The surface that this nanobody covered was a stretch of beta strands and adjoining loops on a DUF1905 domain-containing protein from Aestuariimicrobium, rich in aromatic side chains and dotted with positive charges. Every structure and every effect on binding here came from a predictive model, and none from a laboratory measurement.

The target sequence: MDLQFTAEVIEWRGPAPFYYAVVPNDEADLIAEVAQSIIYWGCVPTMATIGHHTYRTAMFPKLGTYRVPIRKNVREDLGIGVGDRIEVSLFLDV

The starting nanobody: DVQLQASGGGSVQAGGSLRLSCVASQNISNDYITGWYRQVPGSQRERVALIVDEFPDYAGSVEGRFTISRDNAKNSIYLQMNNLKPEDSAVYYCRAFLSRDYWGQGTQVTVSS

Predicted starting complex, target first:
């Protein structure tokens, strides 16, 4: 399944800053329907594409939606900051 | 096949700390989804903490108290558990996933009031 959407960028500060794209509610509902057979033990494996970067990762369910990790090299190359709205493509092997 | 060996469980009083260790039998890359789950008798296993590509994720009940970490040189995944509560008592299982699921045998954590 392929999804494309605009996502808000958020930060979570642990020992280092971690950046996430927040999946909009409509797309989160589609993921929840399709990912029943692949959502296992609290995350959803995915291939994420942001700009020209494609990488393997997993979405983490939070607050009724999903958070897509944004790698440090991707956000630095594209100049992505907290509060930005970015285009995200996801591939789920369902 | 990857074999996972969990250790570091034990009995502590509330407010105490424990560090769980999980050693893999072979090199596990950053592409693995790795983490810790826990189970009390009569319940399903629940997610405690995961790490994917150095991105940690925590269950809300443990956030701020537990820290997951990974040492690729030692083929190991750790869970530092601070300010332990009686409700944290469970068998803790480590997991590594890439194309197949691998689970450790579990380690018991018991927190007394």

Numbering ran sequentially along each chain, without an antibody scheme. At the outset, the binder's CDR2 lay across the target's strands, with F55 against target F18, Y20, P69, I70 and R71, while framework and CDR3 residues met target W41. Each mutant was built on the best design so far, the template, and compared with it. All swaps were in the binder.

The first mutant combined D57->I and R95->D. D57, in CDR2, had rested on target F60 and formed a salt bridge with K62, while R95, in CDR3, lay against target W41. It was inferior by the score. No reliable binding pose emerged, and either the lost salt bridge or the reversed charge beside tryptophan could have been responsible.

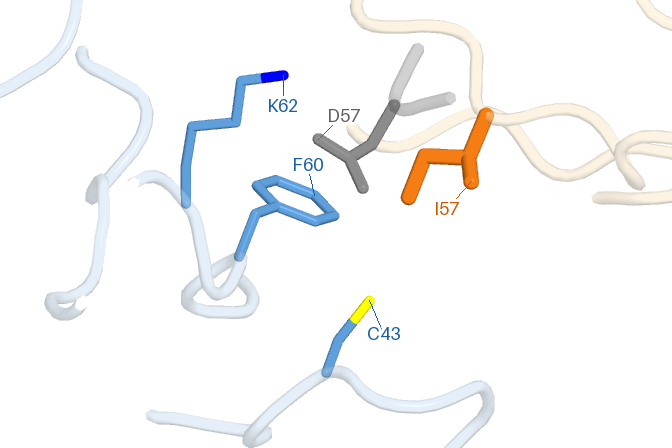
D57->I near target C43, F60 and K62, with the old side chain gray, the new one orange and target residues blue. These views use one predicted model apiece and draw its polar contacts as dashes; the description keeps to bonds found in a majority of the models.

Next came V52->M in CDR2 and L98->S in CDR3. The valine had sat against target T57, A58 and F60, and the leucine only grazed target R56. The score placed this mutant below the template. Methionine kept only T57 and serine made no lasting contact, so perhaps the longer side chain fitted poorly against the strand.

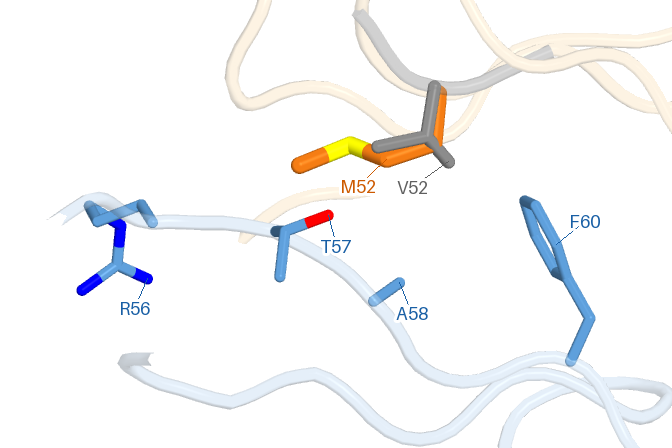
V52->M with target R56, T57, A58 and F60.

V52->P replaced the same valine, together with R95->K beside target W41. The pair proved far inferior, and the model could not place the binder with confidence. Proline might have distorted the CDR2 backbone, though the swaps were not separated.

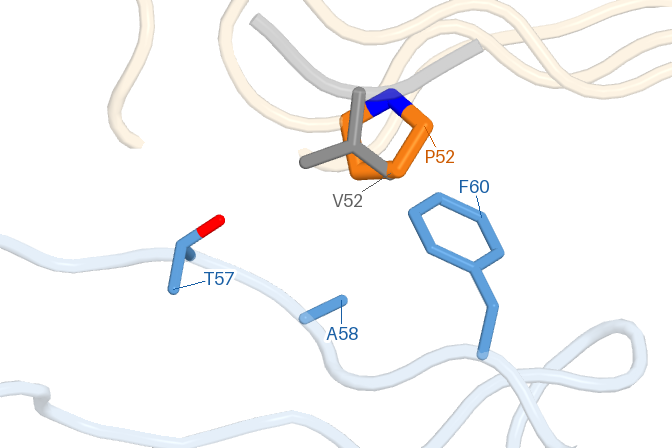
V52->P with target T57, A58 and F60.

D57->G, on its own, removed the side chain that met target F60 and K62. By the score it was far inferior. Again there was no dependable pose, suggesting that the aspartate anchored CDR2, although glycine could also have loosened the backbone.

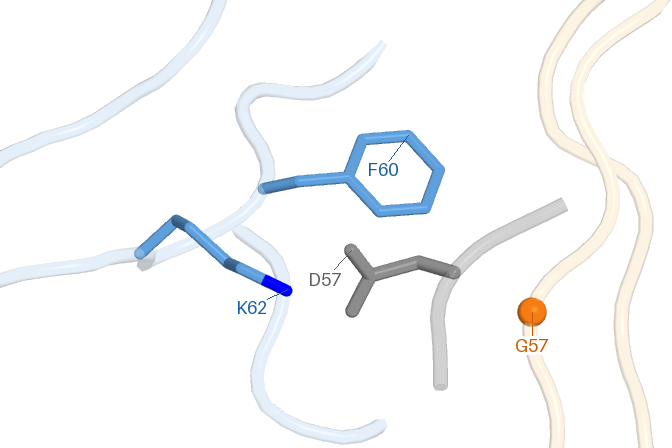
D57->G with target F60 and K62.

D53->E and D57->L then altered both CDR2 salt bridges, to target R71 and K62 respectively. This mutant fell far below the template, with its pose unresolved. Glutamate kept the charge at a longer reach, whereas leucine abolished it, so the loss at 57 was a plausible cause.

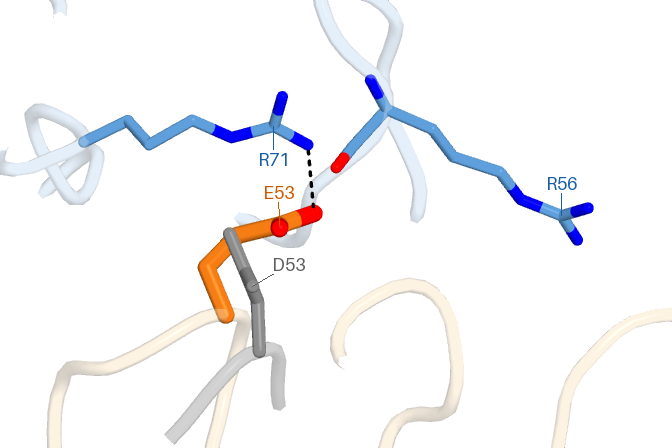
D53->E with target R56 and R71.

Y58->R exchanged a CDR2 ring lying on target W12 for a flexible cation. The result was inferior by the score. Arginine hardly reached W12, and the hydrogen bond to the target W41 backbone passed from binder Y37 to R47, hinting at a shifted fit.

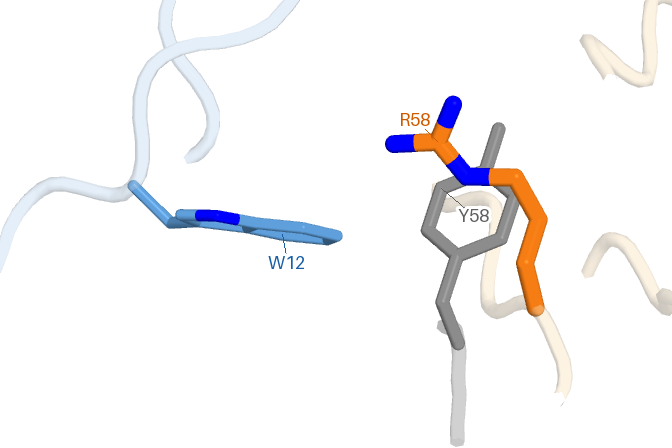
Y58->R with target W12.

Y58->F took only the hydroxyl from that ring, alongside E54->D at a residue that brushed target F18. The score was essentially unchanged, and the template stayed. D54 still brushed F18, and F58 only skimmed W12. Since arginine had skimmed it too, that contact did not explain the difference between them.

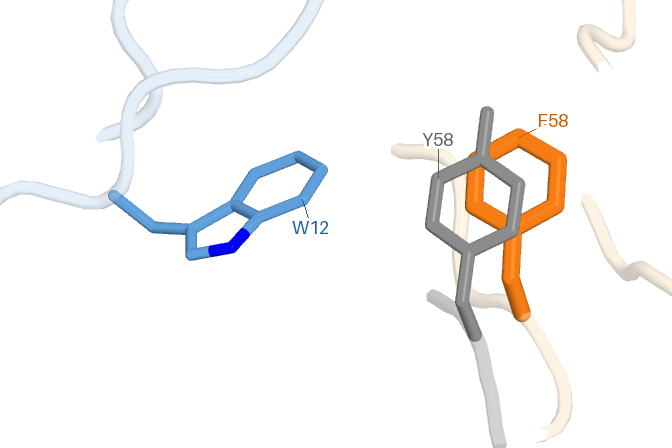
Y58->F with target W12.

The next mutant paired I28->L, at a CDR1 position with no regular target contact, with F97->G, where a CDR3 ring had grazed target P45. It was superior by the score and became the template. G97 lay lightly against target Y40 and W41. Binder I33 traded C43 for Y40, D101 hydrogen-bonded to Y40, and R47 took over Y37's bond to the W41 backbone. Removing the ring may have let CDR3 settle against this loop, but the leucine's share was unknown.

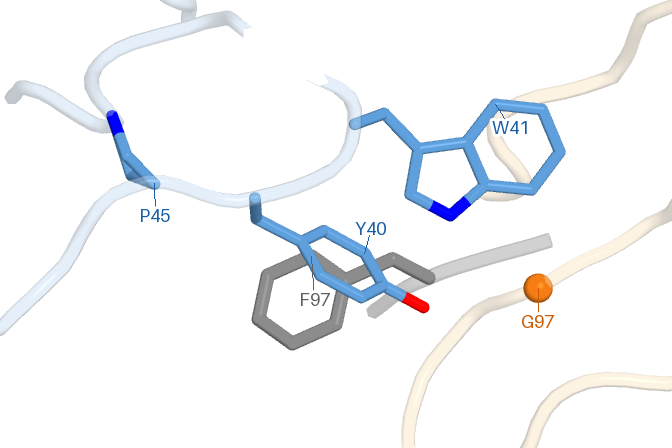
F97->G with target Y40, W41 and P45.

T34->V changed a CDR1 residue at the fringe of target W41, and R95->K shortened the cation lying on that ring. The score judged the mutant superior, so both swaps were carried forward. The contacts stayed the same and offered no explanation. Lysine's success here did point toward proline as the trouble in the earlier pairing.

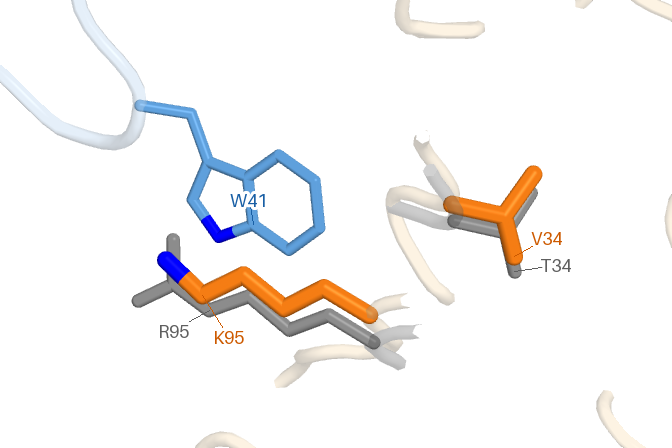
R95->K and T34->V with target W41.

L50->G and Y58->N followed, both in CDR2. The leucine had by now spanned target W41, C43 and F60, and the tyrosine rested on W12. This design was far inferior. Glycine lost touch with the target, N58 made a backbone hydrogen bond to K62, and binder D53 lost a bond it had acquired to T57. New polar contacts apparently could not replace the hydrophobic packing.

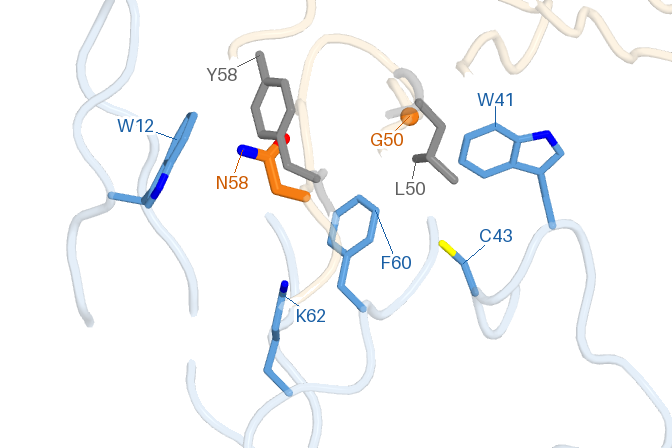
L50->G and Y58->N with target W12, W41, C43, F60 and K62.

In CDR1, I33->Y enlarged a residue lying on target Y40 and W41, and G35->S added a side chain where glycine had scarcely met W41. Superior by the score, this became the new template. Y33 kept both aromatic partners, S35 pressed on W41, and binder D101 gained packing and a hydrogen bond there, although Y37 lost W41 and L50 lost F60. A broad ring plausibly suited the two target rings.

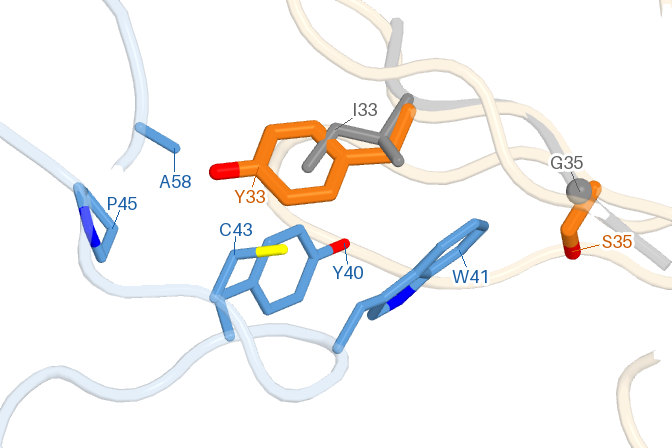
I33->Y and G35->S with target Y40, W41, C43, P45 and A58.

Y33->I and K95->R restored two starting residues, at positions facing target Y40 and W41, and W41 alone, respectively. The score rated the mutant far inferior. Both residues kept their partners, but binder L50 left W41 and D53 left T57. Side-chain shape at this loop seemed to influence how CDR2 sat.

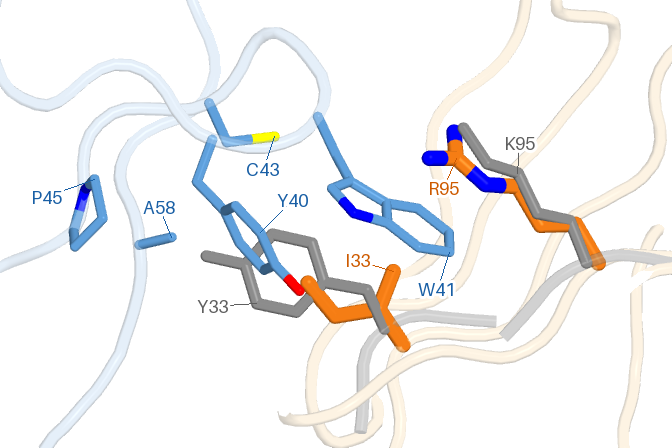
Y33->I and K95->R with target Y40, W41, C43, P45 and A58.

Y33->P replaced that tyrosine, while A96->S changed a CDR3 residue at the edge of target W41. This too was far inferior. P33 touched Y40, W41 and C43, and S96 grazed the two rings, but the hydrogen bonds from binder D53 to T57 and D101 to Y40 disappeared. Proline may have reshaped CDR1, though serine could have contributed.

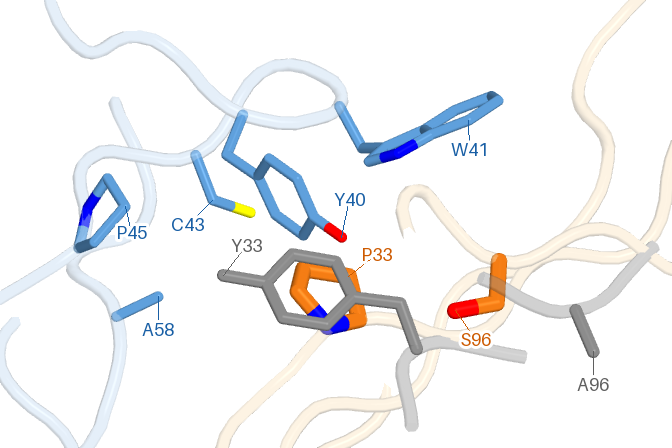
Y33->P and A96->S with target Y40, W41, C43, P45 and A58.

D53->N neutralized the aspartate that bonded to target T57 and paired with R71, and G97->E put an acid close to target Y40 and W41. The mutant ended far beneath the template by the score. N53 kept T57 and bonded to the R56 backbone, but the salt bridge was gone. E97 grazed Y40 and R56, binder Y33 left W41, and P56 and E63 lost contacts with W12. Either the missing charge or renewed bulk at 97 might have displaced the binder.

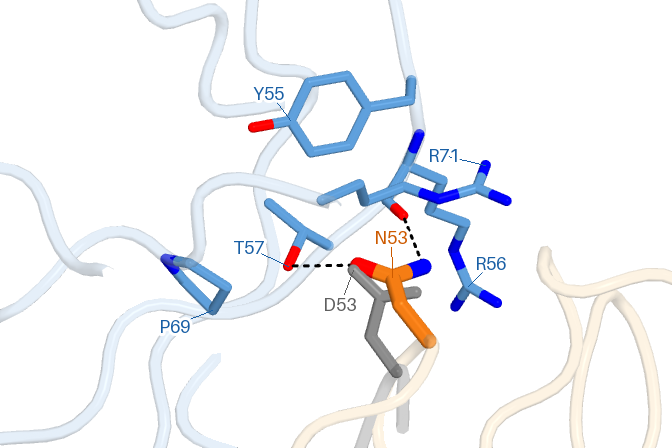
D53->N with target Y55, R56, T57, P69 and R71.

F55->W enlarged the ring nestled among target F18, Y20, F60, P69, I70 and R71, while D57->E lengthened the acid meeting F60 and K62. The outcome was far inferior. Tryptophan kept the same neighbors, but E57 made no salt bridge and binder D53 lost T57. Charge alone seemed insufficient at 57, though the larger ring may also have crowded its site.

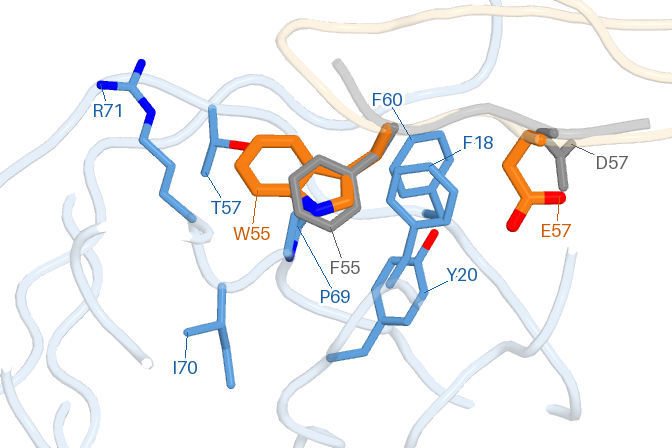
F55->W and D57->E with target F18, Y20, T57, F60, P69, I70 and R71.

S35->G removed the serine side chain pressing on target W41. By the score it was superior, and it was kept. Glycine only brushed W41, while binder L50 regained C43 and V52 reached A58; P56 lost W12, and D101 its packing on W41. The extra room may have improved the fit. This design also differed from the template before the I33->Y and G35->S pair only by Y33, which credited that earlier gain to the tyrosine.

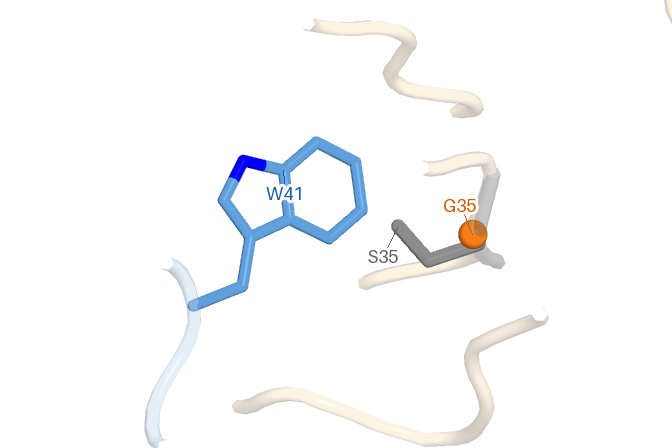
S35->G with target W41.

That mutant was the best overall, far superior to the start by the score, with a confidently predicted interface. It carried I28->L, I33->Y, T34->V, R95->K and F97->G.

Its sequence: DVQLQASGGGSVQAGGSLRLSCVASQNLSNDYYVGWYRQVPGSQRERVALIVDEFPDYAGSVEGRFTISRDNAKNSIYLQMNNLKPEDSAVYYCKAGLSRDYWGQGTQVTVSS

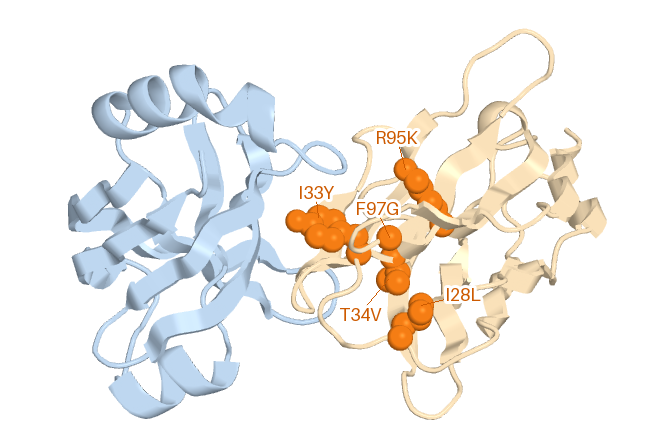
The final complex, with the target pale blue, the binder pale orange and side chains differing from the start as orange spheres.

So what did this target want? Around its Y40 and W41, the predictions favored tyrosine at binder position 33 and glycine at 35, with polar contacts from R47 and D101. Lysine at 95 and glycine at 97 belonged to the preferred arrangement, though neither was tested alone. Across the strands, they favored keeping the hydrophobic L50, V52 and F55, an aromatic residue at 58 near target W12, and short acids at 53 and 57 facing target R71 and K62. Replacing D57 was the most consistent thing to avoid. Proline at 33 or 52, stripping L50 and neutralizing D53 also accompanied much weaker predicted binding, although each came with a second swap.